Designing a minibinder against a starfish fatty acid-binding protein

A tyrosine on a loop between two strands is the landmark of this site on the liver-like fatty acid-binding protein from Asteroidea. The site also takes in helices bearing methionine and isoleucine, and strands rich in threonine and valine.

Target sequence: MAQFNGKYKLDPDNSQNLEEFMKALGVSEEMRKIGSSVVPEVTIETADGKHFKMTTVTTYTTVVVEFNLGEEQEITTADGRKTKNVYTLDGTTLKHVETPADGNGPTATYNRTLNAAGDIEMVMTTGSVVAKRLYKKL

The starting binder has 74 residues, with three helices and a short strand: GLSEEELIEYAKRLVLAAFSFANGNPEVRYEVPRDFLEEIAEDYLEHFDPGLDPEENLLKAIARVMERRERRRQ

Co-folded model of the target and the binder:
Amino acid sequence: MAQFNGKYKLDPDNSQNLEEFMKALGVSEEMRKIGSSVVPEVTIETADGKHFKMTTVTTYTTVVVEFNLGEEQEITTADGRKTKNVYTLDGTTLKHVETPADGNGPTATYNRTLNAAGDIEMVMTTGSVVAKRLYKKL
Amino acid sequence: GLSEEELIEYAKRLVLAAFSFANGNPEVRYEVPRDFLEEIAEDYLEHFDPGLDPEENLLKAIARVMERRERRRQ
């Protein structure tokens, strides 16, 4: 099922609590400034509703993530953290759980829910901190 | 100190990590234009502050280069 298929652009004026989320993950002030300053465009593609490709483009980067629902994958982040990542689908919510591979450090979730307008509301959590960002359907 | 190539690789890792935290995309496959990374390395060397560690120096260089490029696109 292809309900998420399409192209989306971050609405830079519709973020809530992003600073607190990144602080809770231990992200430095300069890194928070860098990460919050871009307006990415995300393309989501799936042919079978189980294998997904997400392409995120900014002025400075192109990042491609591919995953199969329910399948754990281990990724070493650019800053050297080993994380375990699982994506699942719960109705209109594509859930993503990122945990430290060695059990040390915070768990983060990035849950993407399609709303009635076809936009993606991303809810980001770590511990008790909840942040939200909106990706408008193009 | 760090060679130019080591600075370029470190800058690439910091840029990708910063965007990952804000956007929830682990870095499986990626492209970062080399001219952007080279400008960061040049800015780092030009504005190096020995009172800061190399990572903080690089983060500040990344922020300055992004701000400069954004102004040029206006």

Nothing here has been measured in a lab, as both the structures and the effects of substitutions are computed. Each candidate is made from, and compared with, the best design so far, called the reference.

N23H, at the end of binder helix 1, leaves predicted binding essentially unchanged. Histidine keeps the asparagine's hydrogen bond to target R133, adds one to the backbone of G35 and rests against V38 and P40. These extra contacts bring no evident benefit, so the starting design remains the reference.

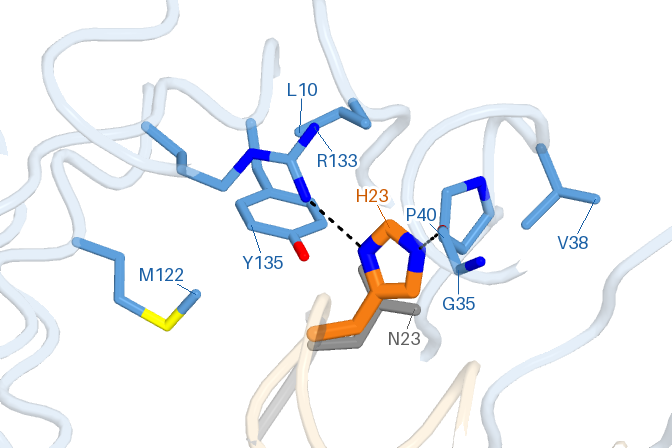
N23H near target G35, V38, P40 and R133, with the old side chain gray, the new one orange and target residues blue. Only one of the repeated predictions is pictured each time, with dashes for its possible hydrogen bonds; the text counts only contacts that most of the models share.

P33D, in the loop after the binder's strand, improves predicted binding. Proline only grazes the landmark tyrosine, target Y60, whereas aspartate packs against it and forms a backbone-to-backbone hydrogen bond. Proline lacks an amide hydrogen, so replacing it plausibly lets the strand pairing extend. Binder V32 also meets target T61, and binder R69 meets target Y60. This candidate becomes the reference.

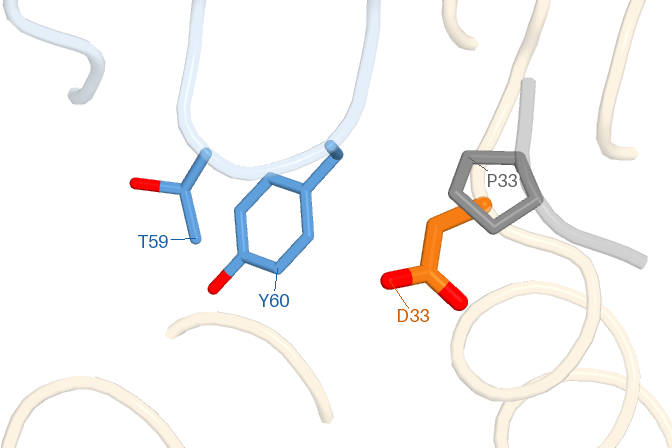
P33D beside target T59 and Y60.

P26Q, in the loop before the binder's strand, is expected to reduce affinity and is dropped. Glutamine hydrogen-bonds to target E98 but gives up proline's packing on target V65 and I75, while binder V28 also loses I75. One polar contact seems a poor exchange for covering this hydrophobic patch.

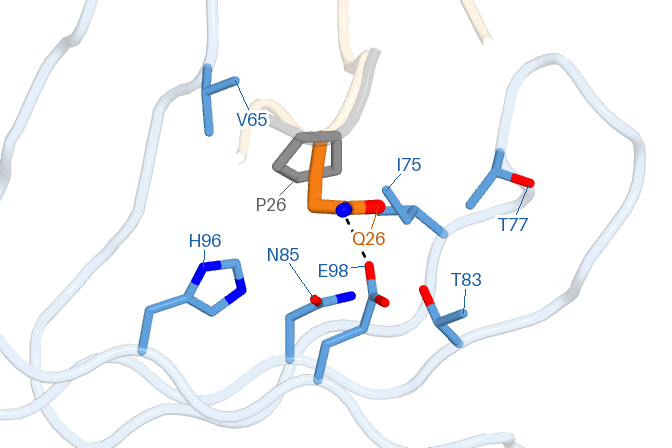
P26Q among target V65, I75 and E98.

Together, N25E and D33A, in the loops flanking the binder's strand, greatly reduce predicted binding. Glutamate retains the hydrogen bond to target T56 and adds packing there. Alanine retains the backbone bond to target Y60, but neither it nor binder R69 packs against that tyrosine. Lost packing or a partly buried new charge could be responsible, and the pair cannot tell us which.

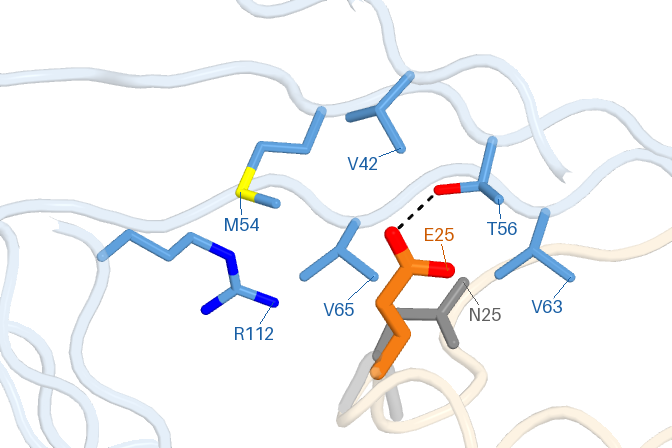
N25E near target M54, T56 and R112.

V15S, in binder helix 1, underperforms badly in silico. Valine hardly reaches target T61, yet with serine the binder cannot be placed reliably on the target. Contacts do not explain this, though the valine may support the binder's own fold.

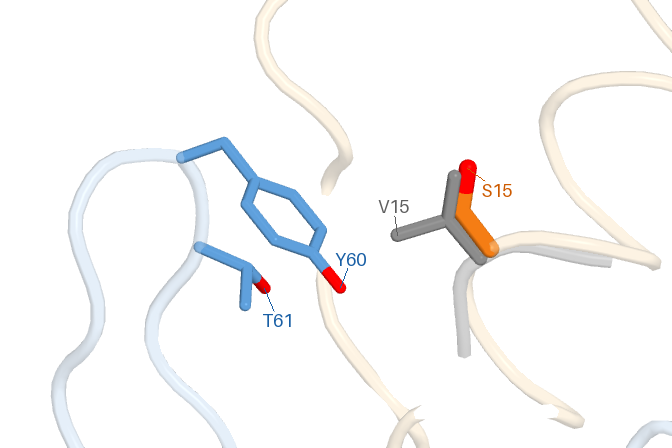
V15S near target Y60 and T61.

With A18L, one turn along that helix, predicted binding is sharply reduced. Both side chains lie against target M31 and I34. Despite some gains elsewhere, binder F19 loses target I34 and binder F21 loses target L25, suggesting that leucine's bulk pushes its neighbours out of place.

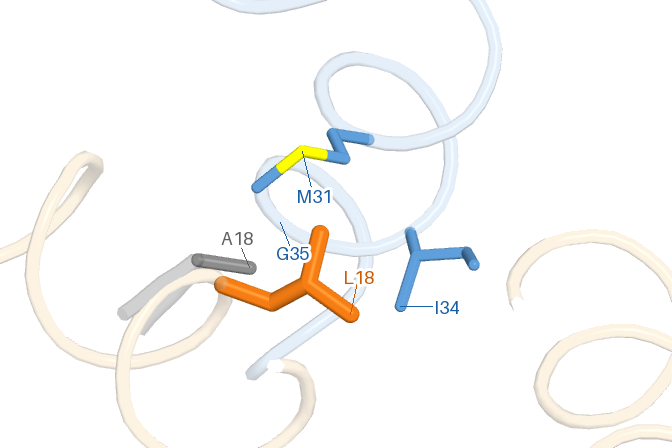
A18L facing target M31, I34 and G35.

V28Q, on the binder's strand, is expected to enhance affinity. Glutamine preserves valine's packing on target V65 and I75, extends it to E66, and hydrogen-bonds to Q73 and the E66 backbone. Its own backbone pairs with target V64. A hydrocarbon stem with an amide tip appears to suit this hydrophobic patch with its polar rim. V28Q joins P33D in the reference.

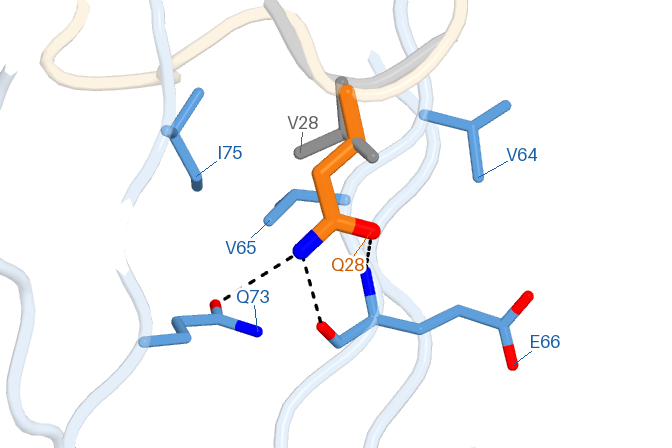
V28Q alongside target V64, V65, E66, Q73 and I75.

E31T, further along the strand, makes no clear difference to predicted binding and is not kept. Either residue pairs with target T62 through the backbone, which probably explains the tolerance.

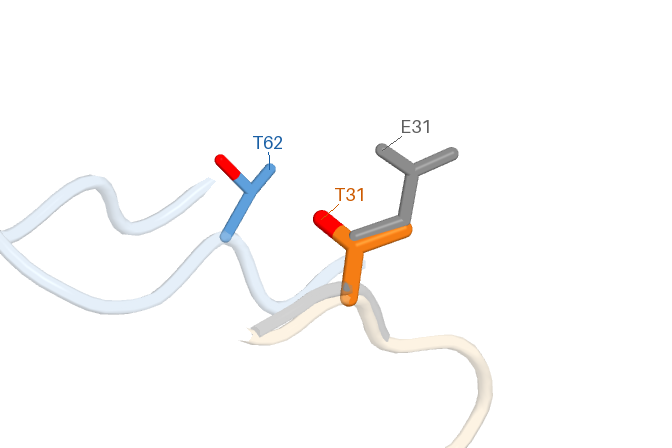
E31T opposite target T62.

The strand substitutions Q28K and R29Q jointly underperform in silico. Lysine loses the glutamine's hydrogen bonds and only skims the target. At binder position 29, backbone pairing with target V64 survives, but arginine's packing there and its salt bridge to target E66 disappear. Removing a positive charge near target K53 apparently fails to compensate, though neither substitution can be blamed alone.

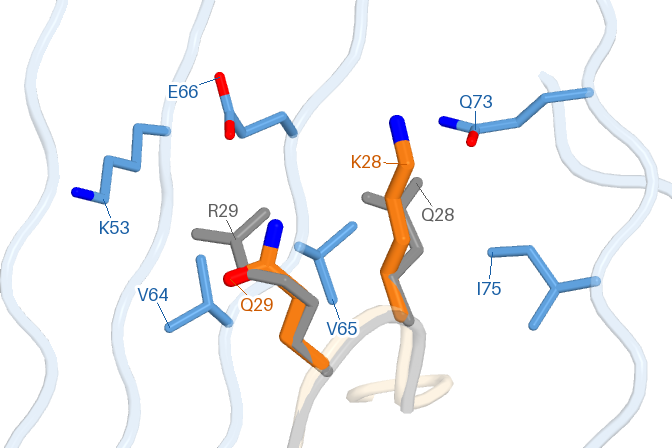
Q28K and R29Q near target K53, V64, E66 and Q73.

Combining L59E and A63L in binder helix 3 improves predicted binding. At position 59, leucine lies against target E30, M31 and I34; glutamate lets go of I34 and hydrogen-bonds to target S28, although it brings a like charge near E30. At position 63, alanine scarcely reaches target E30, while leucine covers E30, K33 and I34. The new bond and broader packing may outweigh the repulsion, but their shares are unknown. Both substitutions enter the reference.

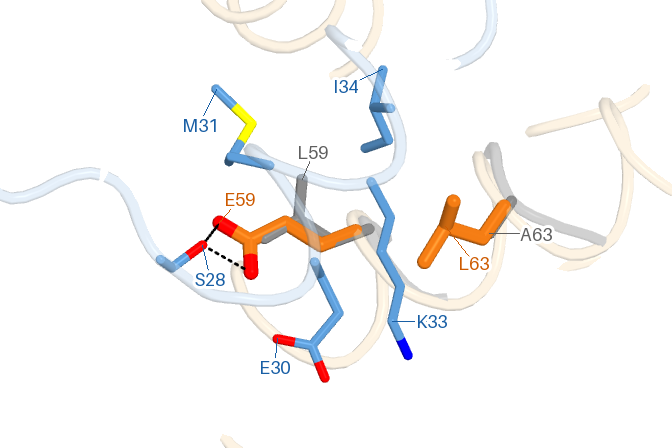
L59E and A63L against target S28, E30, M31, K33 and I34.

Predicted binding holds steady with F19M, in binder helix 1. Phenylalanine spans target I34, G35, V38, T58, Y60 and T61, whereas methionine keeps only V38 and T61. The contacts alone would suggest a loss, so perhaps a sizeable hydrophobic side chain is enough. The reference keeps F19.

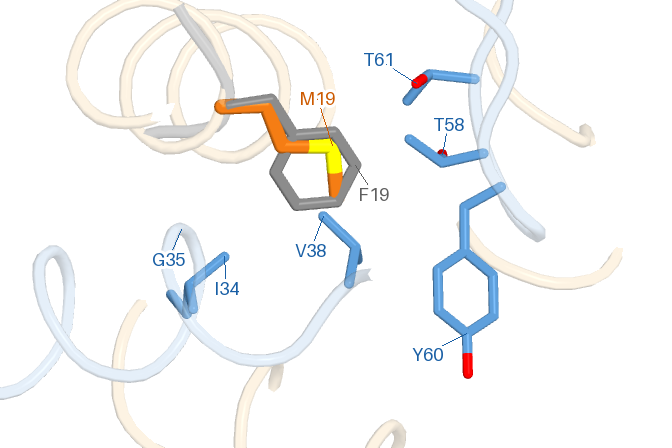
F19M among target I34, V38, Y60 and T61.

R73A, near the end of binder helix 3, performs about like the reference in silico and is not adopted. Arginine merely brushes target T59 and Y60, and alanine makes no lasting contact, so there is apparently little to lose.

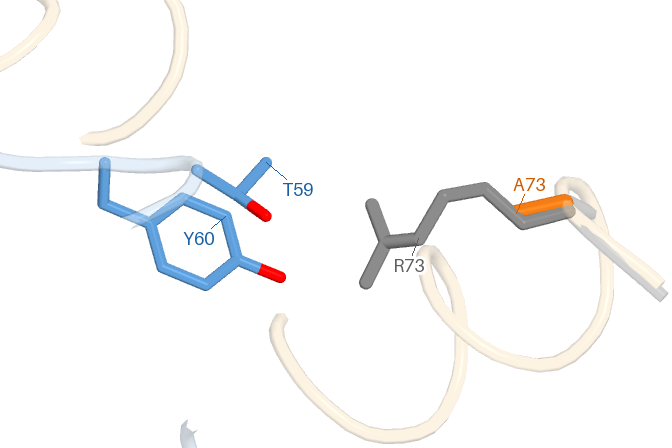
R73A near target T59 and Y60.

L16Y, in binder helix 1, is expected to reduce affinity substantially. Leucine sits against target T61 and A78, while tyrosine trades T61 for V63. Hydrogen bonds from binder G24 to target R112 and from binder Q28 to target Q73 also vanish, hinting that the larger ring disturbs the fit well beyond its own position.

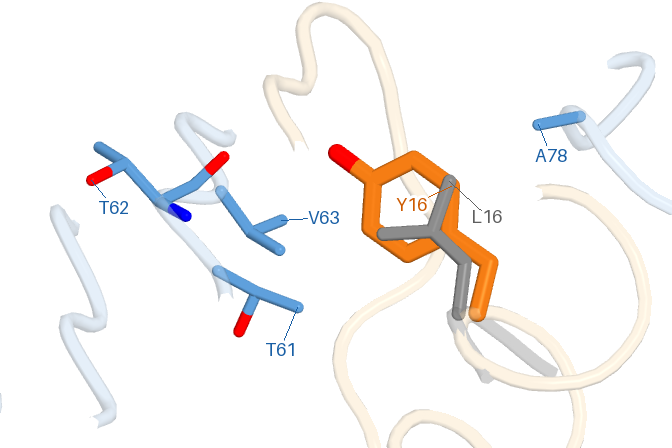
L16Y beside target T61, V63 and A78.

F21Y, in the same helix, leaves predicted binding about level. Tyrosine maintains the ring's packing on target L25, V27 and R81, reaches M22 and hydrogen-bonds to R81. The pocket seems to accept a hydroxyl without rewarding it, and F21 stays.

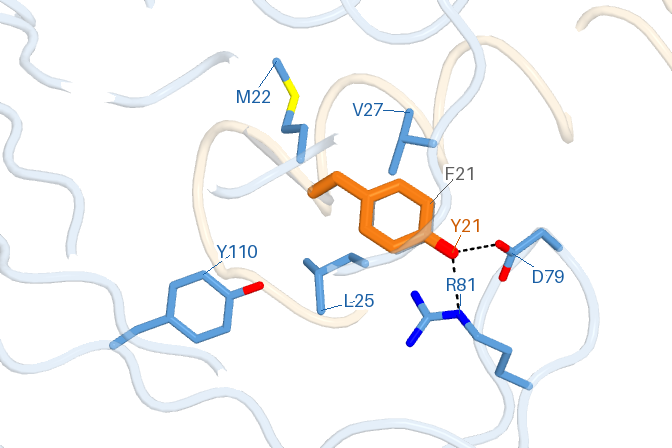
F21Y among target M22, L25, V27 and R81.

L63P reduces predicted binding. Of leucine's contacts with target E30, K33 and I34, proline retains only the last, and binder F19 slips from target G35 and Y60. Proline probably also distorts binder helix 3 by interrupting its backbone hydrogen bonds.

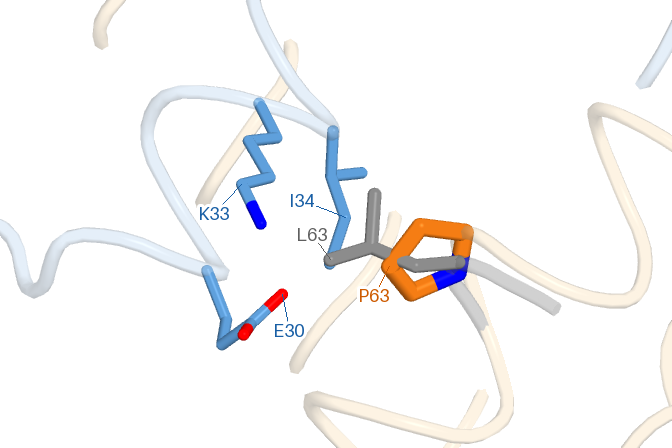
L63P facing target E30, K33 and I34.

With L63V, expected affinity is essentially unchanged. Valine touches target E30, K33 and I34 as leucine does, so a smaller aliphatic group seems sufficient. The reference retains leucine.

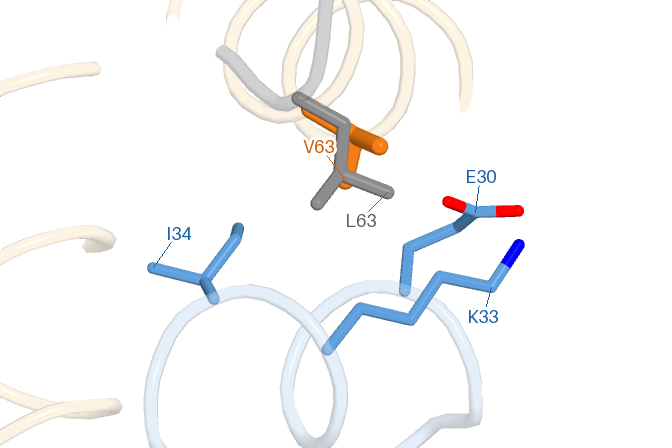
L63V facing target E30, K33 and I34.

The candidate carrying A18S and F19S in helix 1 underperforms in silico. Binder S18 still lies against target M31 and I34, but S19 exchanges the ring's broad packing for a faint touch on target G35. Lost hydrophobic contact is a likely cause, although neither serine is tested alone.

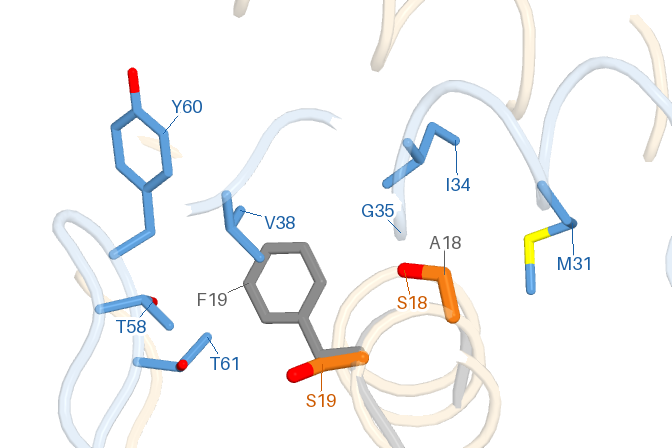
A18S and F19S near target M31, I34, G35, V38 and Y60.

Predicted binding is reduced when F19Y is paired with F36L in binder helix 2. Tyrosine keeps target I34, V38, T58 and T61 but loses G35 and Y60. Binder L36 still touches target Y60, as phenylalanine does, while binder M66 no longer does. Looser packing around Y60, from either substitution or both, may explain the decline.

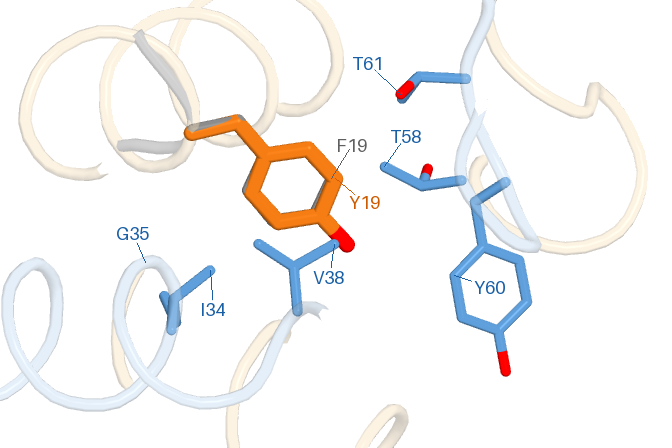
F19Y among target I34, V38, T58, Y60 and T61.

E59D with L63M, in binder helix 3, is expected to reduce affinity. The shorter aspartate stays against target E30 but loses M31 and the hydrogen bond to S28. Methionine holds target K33 and I34 but loses E30, and binder M66 parts from target I34. The two helices seem to mesh less well, though the substitutions' separate effects are unknown.

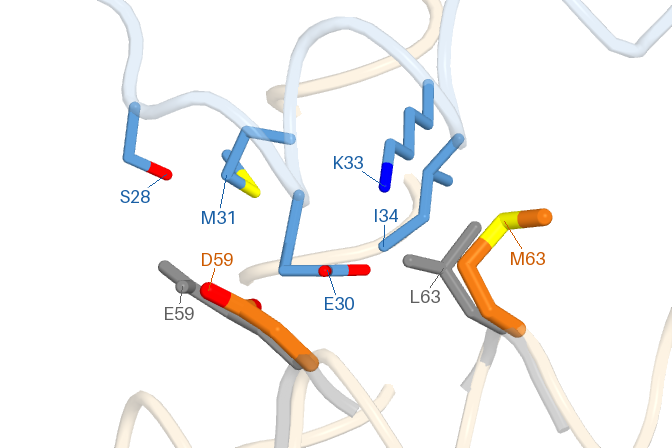
E59D and L63M against target S28, E30, M31, K33 and I34.

The best design overall carries P33D, V28Q, L59E and A63L. It far outperforms the start in silico, with a confidently predicted interface: GLSEEELIEYAKRLVLAAFSFANGNPEQRYEVDRDFLEEIAEDYLEHFDPGLDPEENLEKAILRVMERRERRRQ

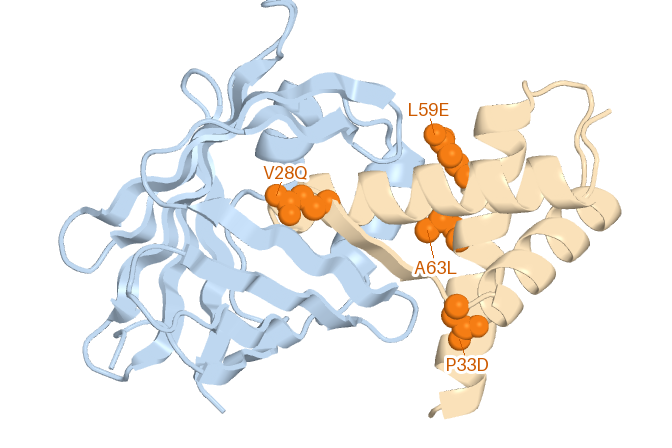
The final complex, with the target pale blue, the binder pale orange and side chains that differ from the start as orange spheres.

For this target, the predictions favor a closely fitted hydrophobic face on binder helix 1: leucine at 16, a small alanine at 18, phenylalanine or methionine at 19 and an aromatic ring at 21. Around the binder's strand, they favor backbone pairing with target Y60, T62 and V64. That pairing is accompanied by proline at 26 against target I75, glutamine at 28 reaching target Q73, arginine at 29 beside target E66 and aspartate at 33 against target Y60. On binder helix 3, they favor glutamate at 59 near target S28, together with leucine or valine at 63 across target E30, K33 and I34.

Binder positions 31 and 73 appear to leave room for variation. The predictions argue against extra bulk at 16 or 18, serine at 15, glutamine at 26, serines at both 18 and 19, and proline at 33 or 63. They also suggest that an added hydrogen bond is no guarantee of a gain, and is most promising where hydrophobic packing is preserved.